# Shaping a minibinder for a bacterial helix-turn-helix protein

The target is a putative HTH-type transcriptional regulator from bacteria, possibly a single domain of the full protein. Its site combines helical surfaces, a proline-rich loop and a β-strand edge. All structures and changes in binding described here come from computation, not experiment.

Target sequence: MKRDLAKEFGHALRQLRQARRFTQEALSERAEISVEYLSRIERGLPKSPPSWSVLERLARALGVIVEKHDTSWTIKLAA

Starting binder, 85 residues: SDVEITIDEYIDENGNQVITINLEKEEEDEEEKELLWWLILLIITKAAYAIVVGEAETYEIEVDDDGKRVRLVFKPGSTNTISIQ

A model of the two together, with the target as the first chain:
């Protein structure tokens, strides 16, 4: 079965945003991306995945630290 | 589009959930790299959700030498698991 990873990611991001009680407008402003782009991401519409820079800004705006290492990633709650 | 994803998981000696995701595609191209990146984004986002709702403290996600395997290690102190189908 073919999976739609863009929609799966978008759904997961929406759940995360809603858990932190941010609107799309508030999150996009904090992450320095357009609200239109965030809306498209959450609906799985972009054909290309968000960059590391976009992910990092979204995570930081949501109070999550994502640290990139050579061959791994560490994810934890911001203090 | 003929990429097969194989998921293996187990609980290690420390109680960590270890999930290994393998991509079965012989040719390395932009489509394979993009698929891997989508998968990493999804995993990071689900892990972040678990942390934000208080079901986990930290996660560590490893990618093997050839970039075709993603390994998640969930630290002790959480009984929650991440579902990747």
């Amino acid at each position: 079965m073919k999976r739609d990873l863009a929609k799966e990611f978008g759904h997961a991001l929406r759940q995360l945003r809603q858990a932190r009680r941010f609107t799309q407008e508030a999150l996009s402003e904090r992450a320095e991306i357009s609200v239109e782009y965030l809306s498209r991401i959450e609906r799985g519409l972009p054909k290309s995945p968000p960059s590391w820079s976009v992910l990092e800004r979204l995570a930081r705006a949501l109070g999550v630290i994502v640290e990139k290492h050579d061959t791994s990633w560490t994810i934890k709650l911001a203090a | 589009s003929d990429v097969e994803i194989t998921i293996d998981e187990y609980i290690d000696e420390n109680g960590n959930q270890v999930i290994t995701i393998n991509l079965e595609k012989e040719e390395e191209d932009e489509e394979e790299k993009e698929l891997l990146w989508w998968l990493i984004l999804l995993i990071i986002t689900k892990a972040a959700y678990a942390i934000v709702v208080g079901e986990a403290e930290t996660y560590e996600i490893e990618v093997d030498d050839d970039g075709k395997r993603v390994r998640l290690v969930f630290k002790p102190g959480s009984t929650n698991t991440i579902s990747i189908q």

The starting binder lays helix 1 across the site and pairs strand 3 with target residues 71 to 75. Each design is compared with the reference, the best design so far, and its replacements are carried forward only where stated. Residues belong to the binder unless assigned to the target.

## The helix face and its surroundings

Design 1 changes W to V at position 38, K to F at 46 and T to L at 58, and is predicted to be strongly deleterious. No reliable complex emerges. In the reference, W38 lies between target L5, A6 and F9 and the target's S48–P50 loop, a space valine is probably too small to span.

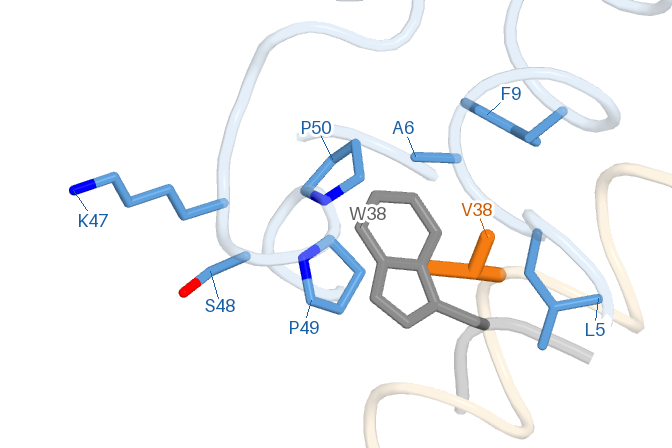
W to V at position 38 near target L5, F9 and P49, with the old side chain gray, the new one orange and target residues blue. Throughout, dashed lines are the polar contacts of just the one model drawn; only those that persist from model to model count as bonds in the text.

Design 2 changes V to T at position 73, N to P at 80, T to V at 81 and S to N at 83. The set is predicted to be neutral, consistent with none of these positions keeping a steady hold on the target, before or after.

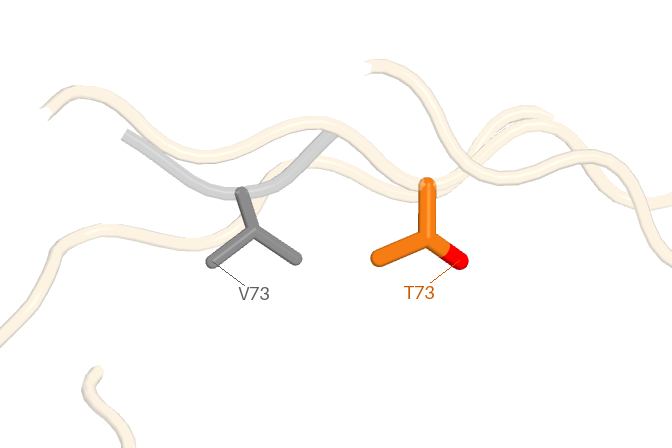
V to T at position 73, with the old binder superposed on the new pose and no target residue near enough to draw.

Design 3, with W to I at position 38, L to E at 39, L to K at 42 and I to G at 61, is expected to hurt greatly. Its placement becomes uncertain. Besides removing the large ring, it puts charges where leucines met target L5 and E8, and strips the side chain that lay on target W73 and I75. Any of these could contribute.

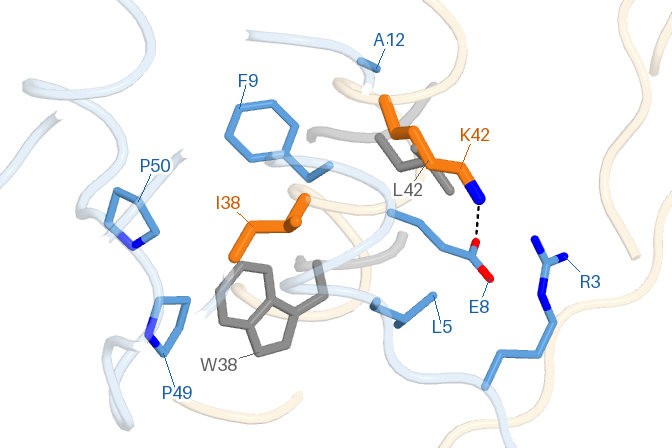
W to I at position 38 and L to K at 42, near target L5, E8 and F9.

Design 4 combines L to E at position 35, L to P at 42, T to V at 45 and T to S at 58, and underperforms in silico. V45 adds target L16 to its neighbors, but E35 nearly loses target L5 and S58 only grazes target K76. P42 still meets target E8, although proline lacks a backbone NH and may strain the helix.

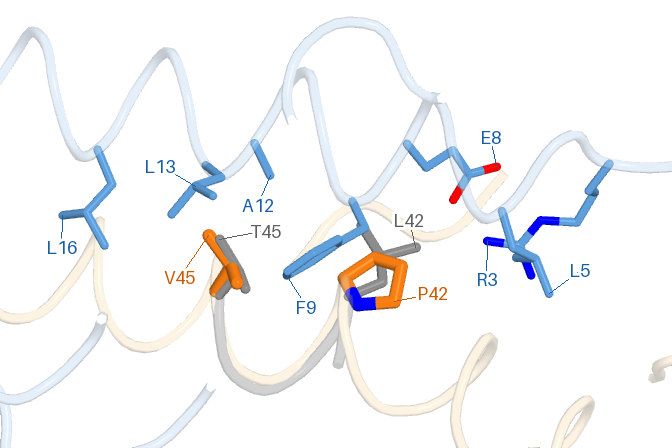
T to V at position 45 and L to P at 42, near target E8, F9, L13 and L16.

In design 5, W to D at position 38, Y to T at 59 and E to V at 62 are predicted to be very harmful. No dependable binding mode is found. A small carboxylate seems ill suited to the largely nonpolar pocket around target F9, and Y59's ring is removed from target I75 as well.

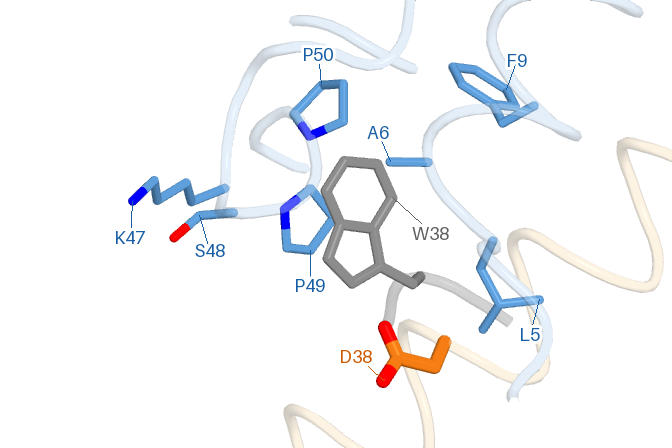
W to D at position 38, near target L5, F9 and P50.

Design 6 changes V to I at position 3, I to V at 7, D to T at 8 and L to V at 42, which is predicted to be harmless. The first three lie largely clear of the target. V42 retains target E8 and adds target F9, while K46 forms a salt bridge with target E8, all without net gain.

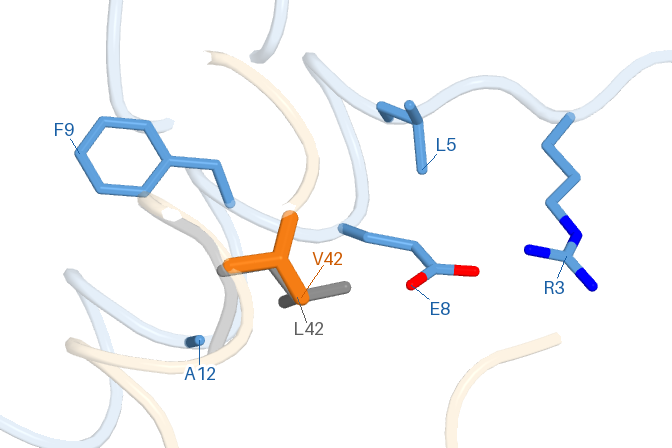
L to V at position 42, near target E8 and F9.

Design 7 carries S to A at position 1, L to V at 39 and Q to R at 85, and performs like the reference in silico. Valine still rests on target L5, suggesting that a smaller nonpolar group suffices. The chain ends contribute little contact in either form.

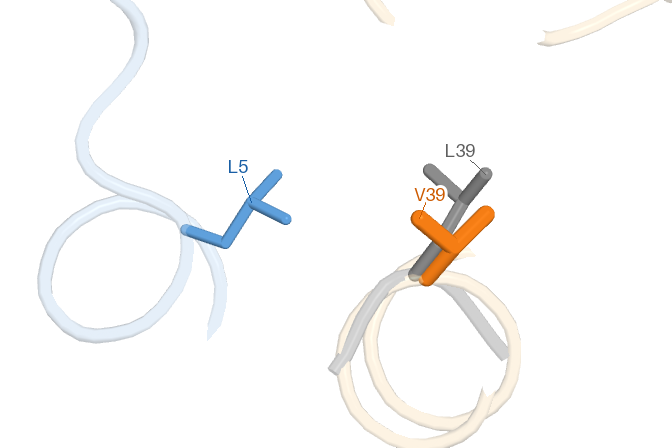
L to V at position 39, beside target L5.

## The strand edge and neighboring surfaces

Design 8 changes N to V at position 16, I to L at 51, E to Q at 57 and I to L at 61. It is predicted to be beneficial and becomes the reference, with all four replacements kept.

The pose shifts, and strand 2 takes over from strand 3 along the target's edge. I19 replaces Y59 in backbone hydrogen bonding to target I75, and V16 and V18 lie against target K76. Position 61 leaves target W73 and I75 for target R3, Q57 is out of contact, and L51 covers target I75–L77 as isoleucine did. The new pairing may explain the gain, but no single replacement can be credited.

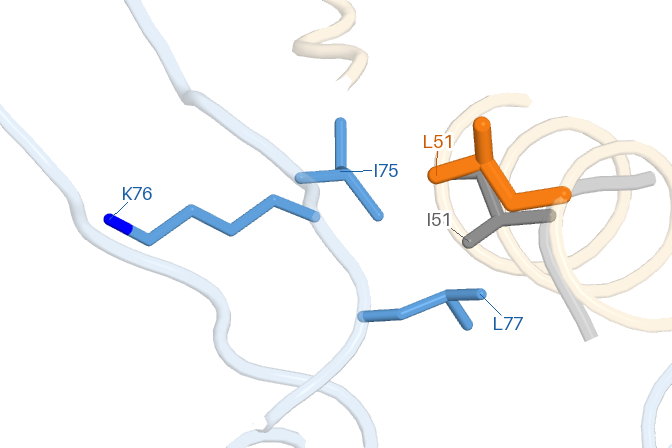
I to L at position 51, beside target I75, K76 and L77.

Design 9, with I to F at position 21, E to H at 34, L to F at 51 and E to Q at 62, underperforms badly in silico. H34 keeps target P49, while Q62 loosens from target R3. Both phenylalanines lose target I75, and F51 also loses target K76. Rigid rings may fit this edge less well than branched aliphatic chains.

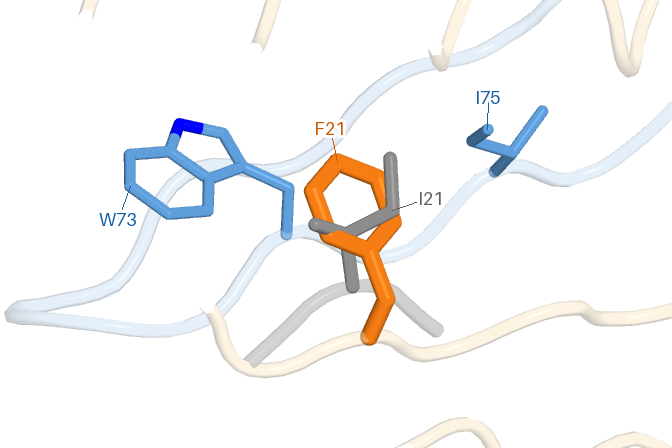
I to F at position 21, beside target W73 and I75.

In design 10, W to Y at position 38, L to S at 51 and V to I at 53 are expected to hurt substantially. Tyrosine keeps most of the pocket and hydrogen bonds to the backbone of target S48, but loses target P50. S51 retains only a glancing contact with target L77, and position 53 stays marginal. Lost packing at 38, 51 or both is the likely cost.

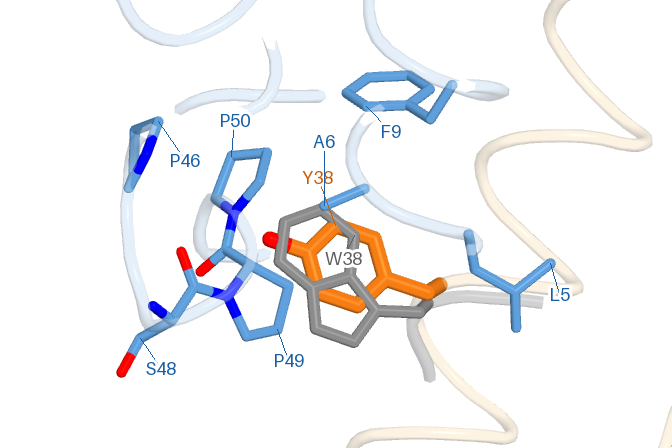
W to Y at position 38, near target F9, S48 and P50.

Design 11 changes E to K at position 60, L to T at 61, E to R at 62 and D to S at 64, and is predicted to be neutral. Contacts with target M1 and R3 fade, so this patch appears dispensable.

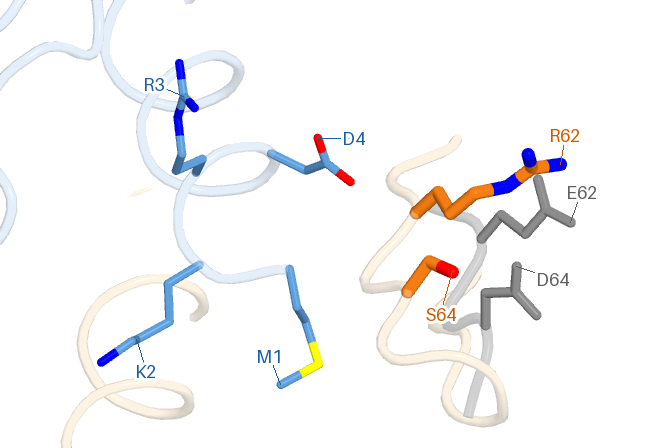
D to S at position 64 and E to R at 62, near target M1 through D4.

Design 12 introduces W to E at position 38, I to N at 40, I to E at 44 and E to T at 60, a combination predicted to be severely deleterious. The complex cannot be placed with confidence. I40 and I44 had both leaned on target W73. Polar groups there and at 38 would probably shed water without finding compensating partners.

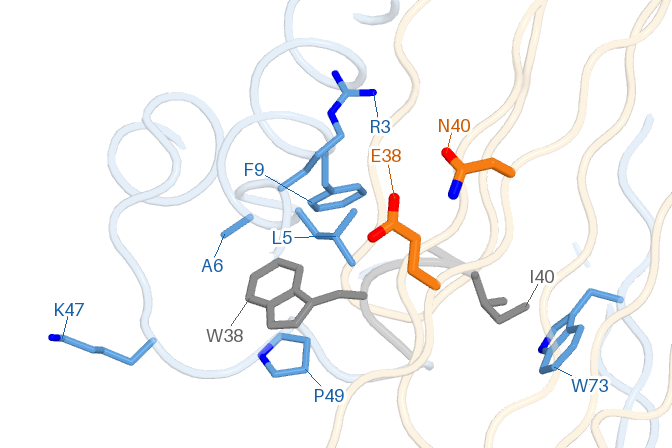
W to E at position 38 and I to N at 40, superposed on the earlier pose near target F9, P49 and W73.

Design 13, with I to M at position 19, E to Y at 60 and D to E at 65, is expected neither to help nor to hurt. M19 loses side-chain packing on target I75 but keeps the backbone bond, which may matter more here. Y60 leaves target R3, and E65 reaches target M1.

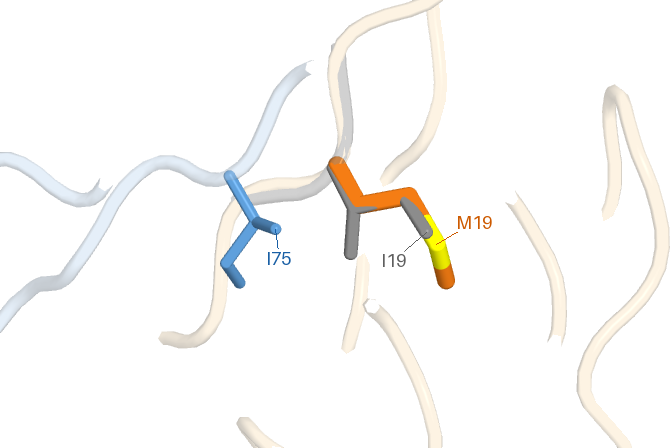
I to M at position 19, beside target I75.

Design 14 changes L to E at position 23, D to S at 64 and S to R at 83, and outperforms the reference in silico. It becomes the reference, retaining all three. E23 keeps the backbone bond to target T71 but gives up packing on target W73. S64 loosens from target M1, and R83 has no steady partner. Elsewhere, W37 gains target L55 and I44 gains target V66, but those contacts also appear in neutral designs, so the improvement remains unexplained.

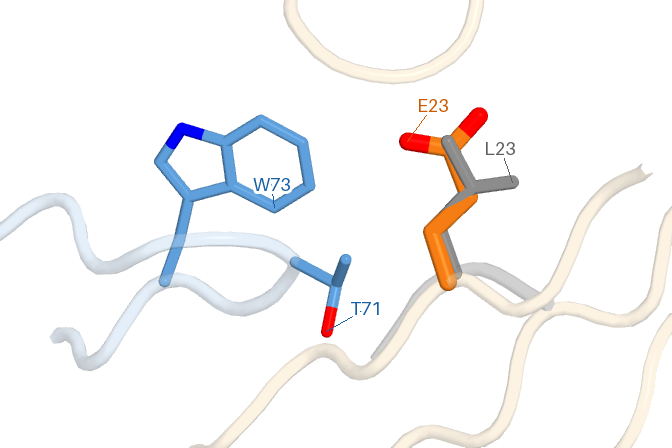
L to E at position 23, near target T71 and W73.

## Along the binding helix

Design 15, with L to I at position 41, T to Y at 45, V to F at 52 and R to Y at 69, is predicted to be highly harmful. Y45 reaches across to hydrogen bond with the backbone of target L55 and A59. However, I41 loses target P49, I44 loses target L55, and F52 trades target L16 for A19. Y69 stays clear. The added bulk may disturb the helix's seating.

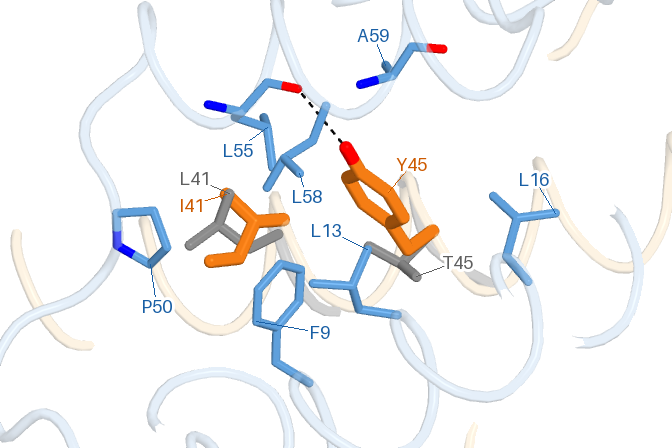
T to Y at position 45 and L to I at 41, near target F9, L55 and A59.

Design 16 changes E to N at position 34, W to L at 37, L to Y at 39 and A to T at 48, and falls far short of the reference in silico. W37 had touched target P49, W52, L55 and W73 and hydrogen bonded to the backbone of target P50. Leucine keeps only target P49, plausibly the main loss. N34 also loosens from that proline, whereas Y39 and T48 keep their positions' partners.

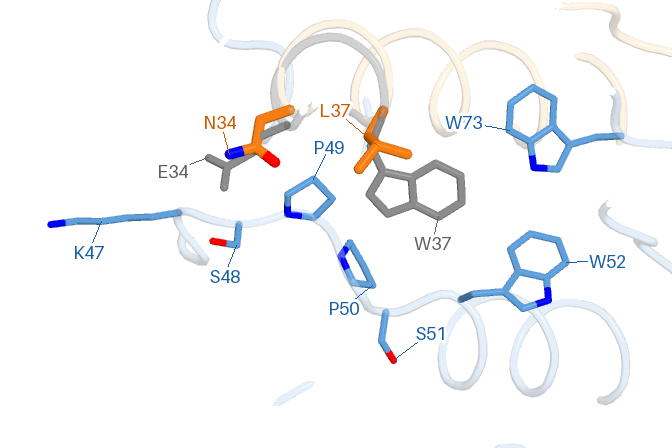
W to L at position 37 and E to N at 34, near target P49, W52 and W73.

In design 17, E to D at position 23, L to Q at 51 and V to K at 52 are expected to hurt. D23 stays paired with target T71. Q51 bonds to the backbone of target A78 but abandons target I75 and K76. K52 leaves target L16 and brings positive charge near target R20, where repulsion may compound the lost packing.

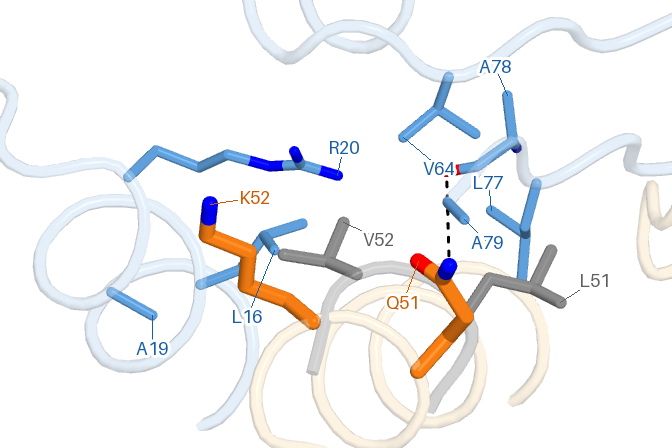
V to K at position 52 and L to Q at 51, near target L16, R20 and L77.

## What the predictions favor

Design 14 is the best overall. It carries the replacements from designs 8 and 14, and far outperforms the start in silico, with a confidently modelled interface.

Its sequence: SDVEITIDEYIDENGVQVITINEEKEEEDEEEKELLWWLILLIITKAAYALVVGEAQTYELEVSDDGKRVRLVFKPGSTNTIRIQ

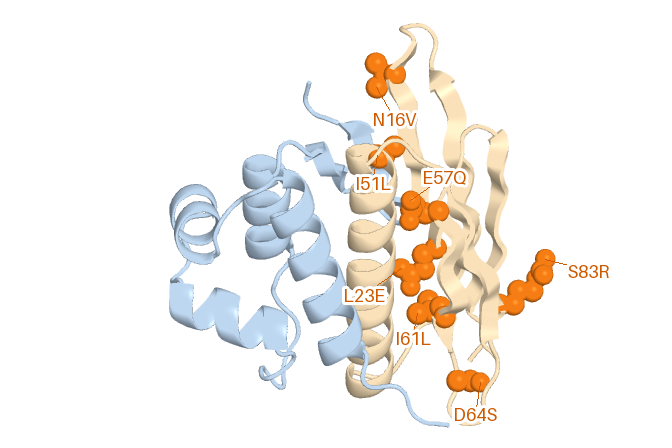
The final complex, with the target pale blue, the binder pale orange and side chains that differ from the start as orange spheres.

The predictions favor a largely hydrophobic helix beside a paired strand, although replacements came in groups and individual roles are inferred. Tryptophans at 37 and 38 flank the target's P49–P50 loop, and every design replacing either fares far worse. Aliphatic I40, L41 and I44 cover target F9, L55 and W73. Compact side chains suit 45 and 52, and leucine or isoleucine suits 51, against target I75–L77. Positions 19, 21 and 23 supply backbone pairing with target I75, W73 and T71, with isoleucine preferred at 21.

Positions 39 and 42 accept valine, and the contacts with the target's N-terminus appear expendable. The predictions argue against charge in the hydrophobic face, proline within the helix, aromatic rings at 21, 45, 51 or 52, and positive charge beside target R20. New side-chain hydrogen bonds do not appear to repay lost nonpolar packing.